Designing a minibinder against a DUF2487 domain-containing protein

The target is a DUF2487 domain-containing protein from Bacillales.

Target sequence: MYWNSKDINVFLEQKEFVDTAVIPLLLIDGQASQLKQNASSAEFLMSLTAFIENQFKGRVVLMPPISYTKRSNRQQLGNEWTETLNEAGFKHLFFVSCDMTWGNEVSELNVIYTPSIPLEHMDQKLRQSVLEDQLRQIIPVFANRWE

Starting minibinder: SAEVIIRRLFRIARRLLRADKKALEAFKETMLDVIAEIGSRFGKEAAAEELRRALRDPEAYGLDPEDVESVREIYRRAERLLQ

Folding the sequences together gives this model.
């Protein structure tokens, strides 16, 4: 389910079962040489997290992406969103990002790292196949953290 | 860890090599960016050693010997980057 007006009533009525948030983390680097890569990474991450939501439909809410910059304080962002989403009643928070820096600066957030894959250069069959393969690598991470 | 990330990069590259060489060429730039970041975070020599290990034992990194030749360009570019 998604964070929107359609799904919010189902979430509020079923918080016992819908206990997990999936949070995409999107770095925007404003350097001209990085803009294409930023856009490609955003498309990949949103596509992957949509596959995660569909795999675990009925338990997870896919949050709107959190965008930040190289100037942002990742520790502060992680603390703020953890606190807010715990207050909303989520028991499990899965942050997902193409940004490797989270693992080194905010290791306690346990951000799920994924390298970006350039979906814009692929046909739909290959996109689907690549996303399914990445999803298969992520499923055990979710299962282990839910225990 | 540097090894886990590098293994994942080569696994993706192997799949793209067999499916779509245009997508592989685009992914090569991502590979170089990630390898440079690994060098910055874990040390350039550590990153270079993982790359050399991949060429010495491609099976340990999920590559057939045939696949290693196809991605050797990336290895050479990455190794120079880590000088």
């Amino acid at each position: 389910m998604y964070w929107n007006s359609k799904d919010i009533n189902v979430f509020l009525e079923q918080k016992e079962f819908v206990d997990t948030a999936v949070i995409p983390l999107l770095l925007i680097d404003g350097q001209a040489s990085q803009l294409k890569q930023n856009a490609s990474s955003a498309e990949f991450l949103m596509s992957l997290t949509a596959f995660i939501e569909n795999q675990f439909k009925g338990r997870v809410v896919l949050m709107p992406p959190i965008s930040y910059t190289k100037r942002s304080n990742r520790q502060q962002l992680g603390n703020e969103w953890t606190e807010t989403l715990n207050e909303a009643g989520f028991k499990h928070l899965f942050f997902v990002s193409c940004d490797m820096t989270w693992g080194n600066e905010v290791s306690e957030l346990n951000v799920i790292y994924t390298p970006s894959i350039p979906l814009e250069h692929m046909d739909q069959k290959l996109r689907q196949s690549v996303l399914e393969d990445q999803l298969r690598q992520i499923i055990p991470v979710f299962a282990n953290r839910w225990e | 860890s540097a090894e886990v990330i590098i293994r994942r990069l080569f696994r993706i590259a192997r799949r793209l090599l067999r499916a779509d060489k245009k997508a592989l060429e685009a992914f090569k730039e991502t590979m170089l960016d990630v390898i440079a970041e690994i060098g910055s975070r874990f040390g350039k020599e550590a990153a270079a050693e993982e790359l050399r290990r991949a060429l010495r034992d491609p099976e340990a990194y999920g590559l057939d010997p045939e696949d290693v030749e196809s991605v050797r360009e990336i290895y050479r570019r990455a190794e120079r980057l880590l000088q």

All structures and binding effects here are computed rather than measured, and may be mistaken.

The first candidate combines E37D and I38R in the binder's second helix and is expected to reduce affinity. Both original side chains lie against the target's Met100. Asp37 stays there and adds a hydrogen bond to the target's Asn104, but Arg38 finds no lasting partner. Swapping a hydrophobic neighbor of methionine for a charged one is a plausible cost. The starting design remains the running best.

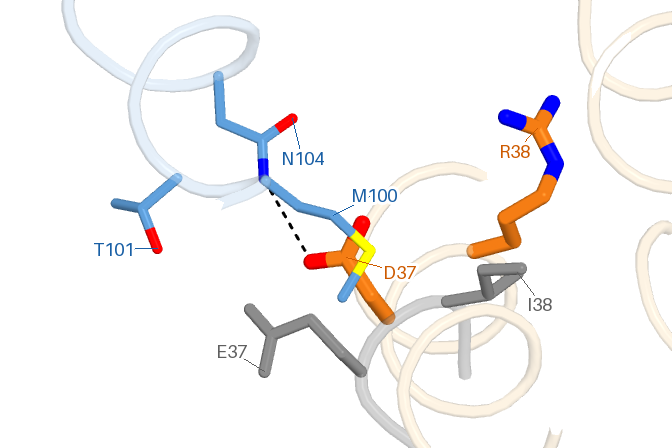
E37D and I38R near the target's Met100, Thr101 and Asn104, with old side chains gray, new ones orange and target residues blue. Dashes in these pictures mark polar contacts in a single prediction; some don't hold up in repeat predictions, and the text doesn't count them.

With I5L and R11A, in the first helix, predicted binding is essentially unchanged. Leucine covers the target's Met100 and Tyr113 as isoleucine does. Ala11 gives up the arginine's contact with the target's Gln137, while the binder's Arg15 gains a salt bridge to Asp133, which may compensate. Neither mutation is kept.

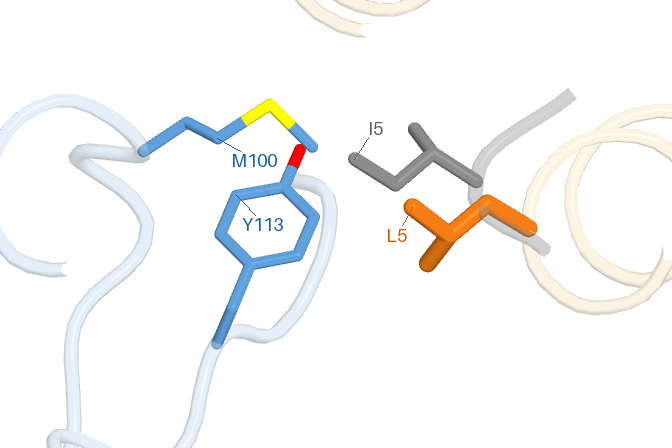
I5L beside the target's Met100 and Tyr113.

Next, L16F with A23Y is predicted to diminish binding. Both positions originally touch the target's Met122, and the rings reach further, Phe16 to Ile117 and Tyr23 to His121 and Leu126. The binder's Ala26, however, loses the target's Pro118. The added bulk may disturb the fit along this loop, and the pair is dropped.

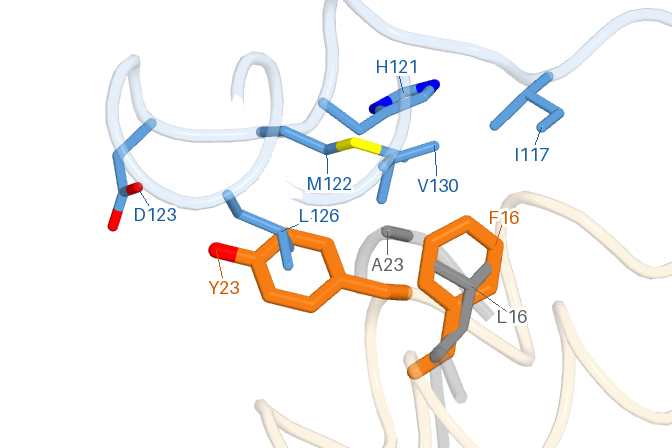
L16F and A23Y with the target's Ile117, His121, Met122 and Leu126.

A candidate carrying A19P and D20L is far less likely to bind, by the model, and is discarded. The original residues rest on the target's Leu126, where the binder's first helix ends in a loop. The mutant cannot be placed reliably, so there are no new contacts to interpret. Proline could distort the helix end, or leucine could suit the turn poorly.

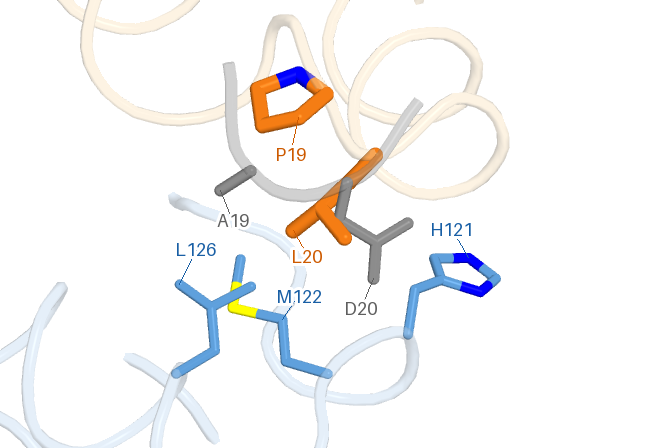
A19P and D20L near the target's His121, Met122 and Leu126.

R15K together with V34T is computed to be favorable, and this candidate becomes the running best. Lys15 keeps the arginine's hydrogen bond to the target's Ser129, lies along Ser129, Val130 and Asp133, and forms a salt bridge with that aspartate. Lysine suits such a surface, offering a hydrocarbon stem and a positive tip. Position 34 only grazes the target's Met100 and Tyr113 either way, so the lysine is the likelier contributor, though it is not tested alone.

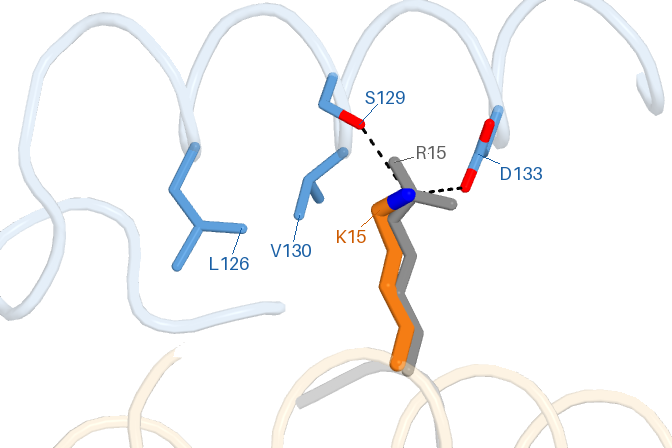
R15K with the target's Leu126, Ser129, Val130 and Asp133.

Adding D20S and R41V is expected to enhance affinity, and both are carried forward. Ser20, in the binder's loop, merely brushes the target's His121 and Leu126, where aspartate leans on Leu126. Val41 retains the arginine's packing against the target's Met100 and Asn104 but cannot hydrogen-bond to the Met100 backbone. The binder's Glu37 now makes such a bond, and its Lys22 reaches the target's His121. A compact hydrophobic side chain may simply be a better neighbor for Met100.

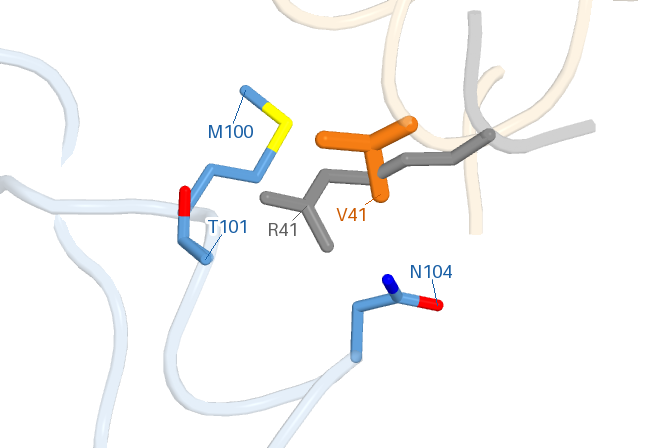
R41V with the target's Met100, Thr101 and Asn104.

The pair L9I and E37Y is computed to be unfavorable and is set aside. Ile9 sits on the target's Pro115 just as leucine does. Tyr37 removes a negative charge near the target's Asp99, keeps the backbone bond to Met100 and reaches Thr101. Yet the binder's residues 38 and 41 both lose Met100, and Ile5 loses Tyr113. The ring may be displacing its neighbors, at a cost that outweighs the relief of repulsion.

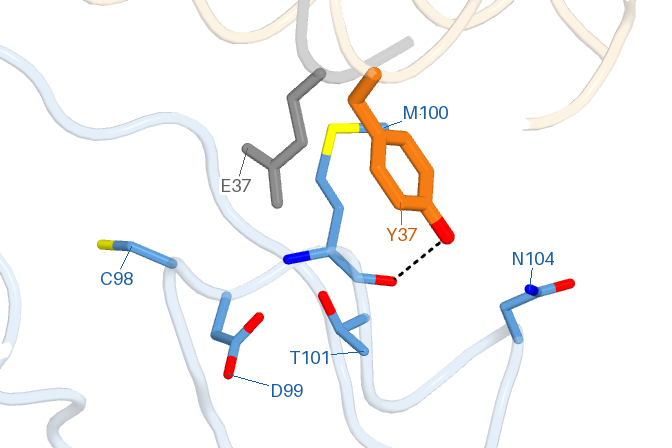
E37Y with the target's Cys98, Asp99, Met100, Thr101 and Asn104.

R8K with A23E is expected to reduce affinity, so the running best stands. Lys8, in the first helix, still touches the target's Pro115 but lacks the arginine's hydrogen bonds to Gln134 and the Tyr113 backbone. Glu23 puts a charge against the target's His121, Met122 and Leu126, a largely nonpolar patch. The binder's Lys15 also loses its salt bridge. Either mutation could be responsible.

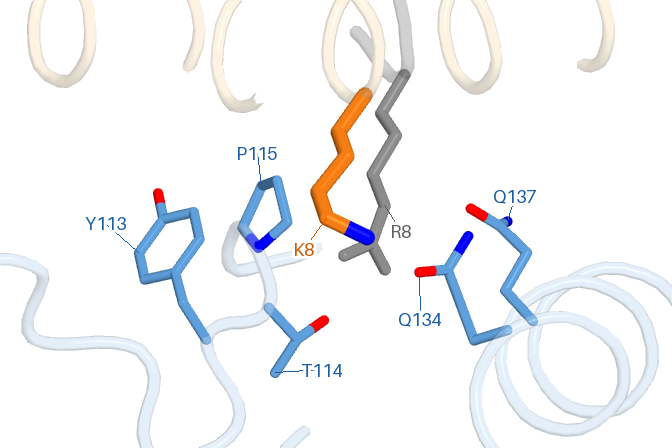
R8K with the target's Tyr113, Thr114, Pro115, Gln134 and Gln137.

R8A and E37S leave predicted affinity about where it is, and are not adopted. Ala8 keeps only the contact with the target's Pro115, while Ser37 stays against Met100, shedding both the backbone bond and the repulsion from Asp99. The binder's Arg11 steps in to bond with the target's Gln134. Losses and gains may cancel, but Arg8's hydrogen bonds appear dispensable, which casts more suspicion on Glu23 in the previous candidate.

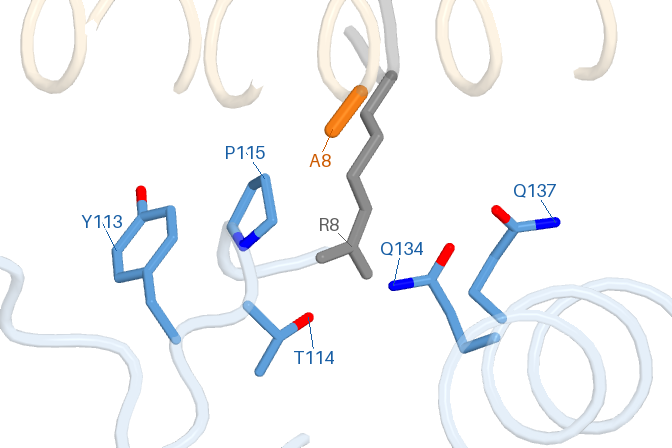
R8A with the target's Tyr113, Thr114, Pro115, Gln134 and Gln137.

T30S and E37Q, both in the second helix, are predicted to boost binding, giving a new running best. Where threonine rests against the target's Ser116, Ser30 hydrogen-bonds to its backbone. The binder's Gln37 keeps the glutamate's contacts with Met100, removes the like charge beside Asp99 and adds a bond to the target's Cys98 backbone. An amide seems well matched here, being neutral, about the size of glutamate and able to donate hydrogen bonds, though the serine may share the credit.

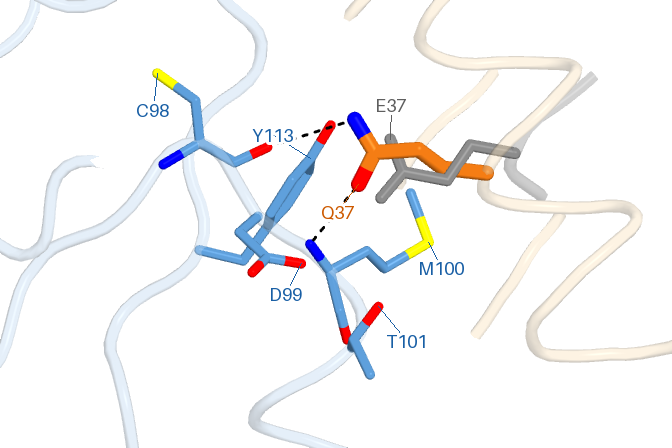
E37Q with the target's Cys98, Asp99, Met100, Thr101 and Tyr113.

With F27Y and S30E, the design is less likely to bind, by the model, and neither is retained. Phe27 covers the target's Ile117 and Pro118, whereas tyrosine holds only Pro118, perhaps because its hydroxyl fits poorly in a nonpolar spot. Glu30 trades the Ser116 backbone bond for contact with the target's Gln37 and Pro118. The binder's bonds to Thr114 and Cys98 also disappear.

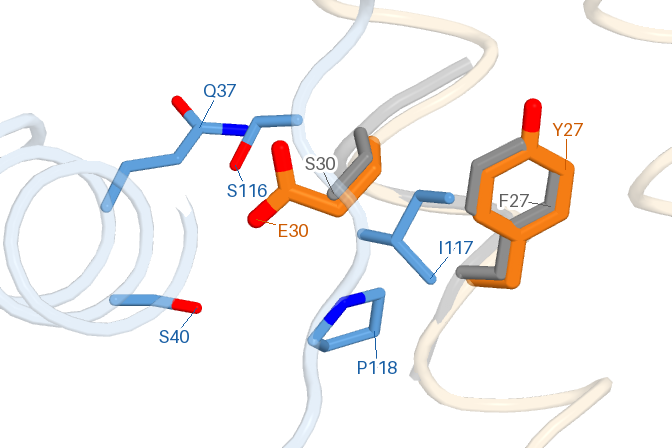
F27Y and S30E with the target's Gln37, Ser116, Ile117 and Pro118.

I5V with A23S is computed to be roughly neutral, leaving the running best in place. Val5 still reaches the target's Met100 and Tyr113, so this position seems to accept several aliphatic shapes. Ser23 lets go of the target's Met122 and only skims Leu126, suggesting that the alanine's contact contributes little.

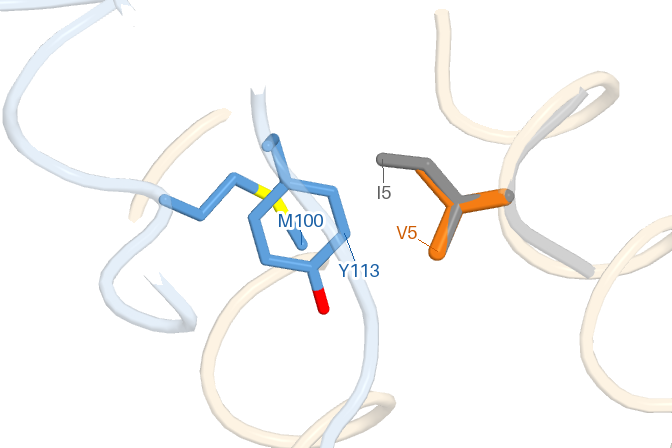
I5V beside the target's Met100 and Tyr113.

The combination of V41E and F42E is predicted to diminish binding sharply and is rejected. Val41 lies against the target's Met100 and Asn104, and Phe42 is at the fringe of Met100, but neither glutamate keeps a stable contact. The binder's bonds to Cys98 and Thr114 go too. Adjacent negative charges are probably ill suited to a methionine flanked by Asp99, and losing the phenylalanine might also weaken the binder's own fold.

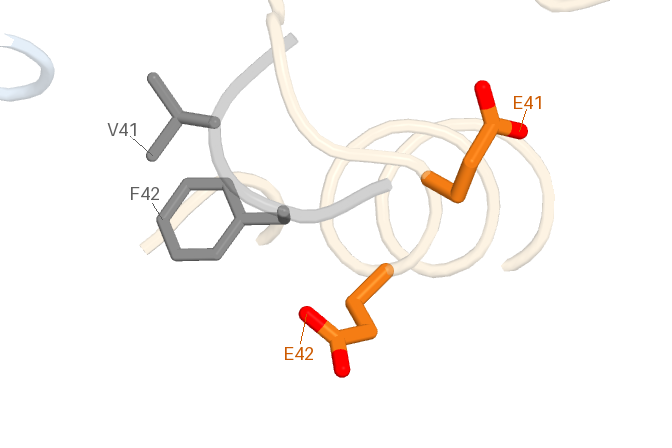
V41E and F42E, with the old binder laid onto the new pose.

A23L and D33E, in the second helix, make little difference to expected affinity and are left out. Leu23 touches the target's His121 instead of Met122, and the binder's Leu16 loses Leu126. Position 33 remains peripheral, just brushing the target's Gln37. Position 23 thus seems to have room for a moderate uncharged side chain, without evident benefit.

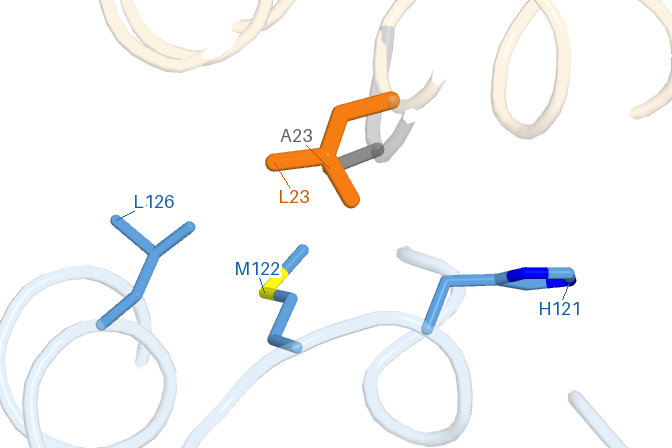
A23L with the target's His121, Met122 and Leu126.

I38M with Y75A is expected to enhance affinity, and the candidate takes over as the running best. Met38 meets the target's Met100 as isoleucine does, while position 75, in the fourth helix, has no persistent target contact before or after. The contacts do not explain the gain. Flexible methionine may fit more closely, or Ala75 may act through the binder's fold.

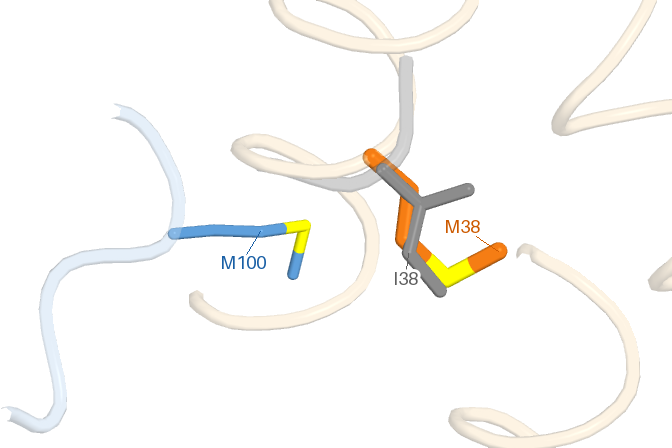
I38M beside the target's Met100.

R8K paired with S30E is predicted to bind about as well as the running best, which is retained. Lys8 keeps the target's Pro115 and exchanges the arginine's bonds to Tyr113, Thr114 and Gln134 for one to Gln137. Glu30 lies on the target's Ser116 and Pro118 without the backbone bond. Since both mutations are tolerated here, A23E and F27Y become the likelier causes of the earlier losses, although the backgrounds differ.

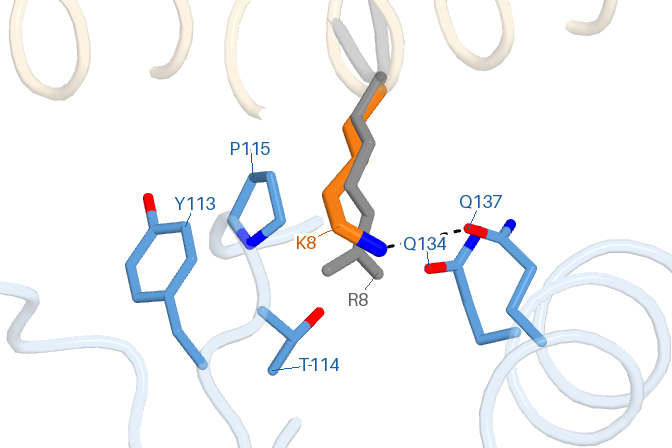
R8K with the target's Tyr113, Thr114, Pro115, Gln134 and Gln137.

The best design overall carries R15K, D20S, T30S, V34T, E37Q, I38M, R41V and Y75A. It is predicted to bind far better than the starting design, with a confidently modelled interface.

Final minibinder: SAEVIIRRLFRIARKLLRASKKALEAFKESMLDTIAQMGSVFGKEAAAEELRRALRDPEAYGLDPEDVESVREIARRAERLLQ

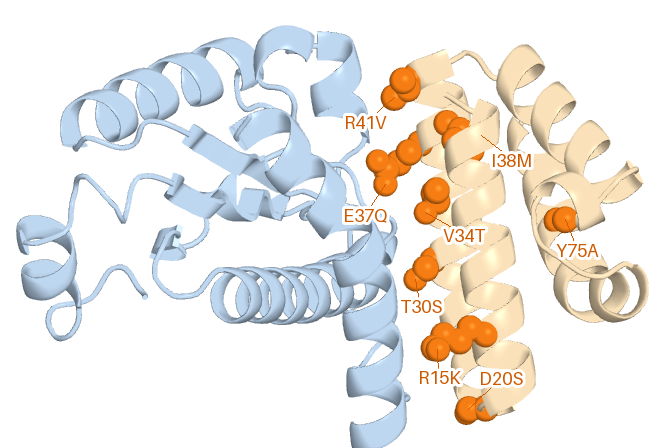
The whole final complex, with the target pale blue, the binder pale orange and side chains that differ from the start as orange spheres.

For this target, the predictions favor a hydrophobic surround for Met100, supplied by an aliphatic residue at binder position 5, Met38 and Val41. Alongside them, they favor a neutral amide at 37 that bonds to the target's Cys98 and Met100 backbone without repelling Asp99. The target's stretch from Pro115 to Leu126 takes mainly nonpolar cover, from the binder's Leu9, Ile12, Leu16, Ala19, Ala23, Ala26 and Phe27. Lysine at 15 suits the target's Ser129, Val130 and Asp133. The binder's Arg8 and Ser30 add hydrogen bonds but appear replaceable.

The predictions disfavor charged residues at binder positions 38, 41 and 42, added rings at 16, 23 and 37, glutamate at 23, tyrosine at 27, and proline with leucine at 19 and 20. All of these come from paired mutations, so the blame on any single position remains an inference.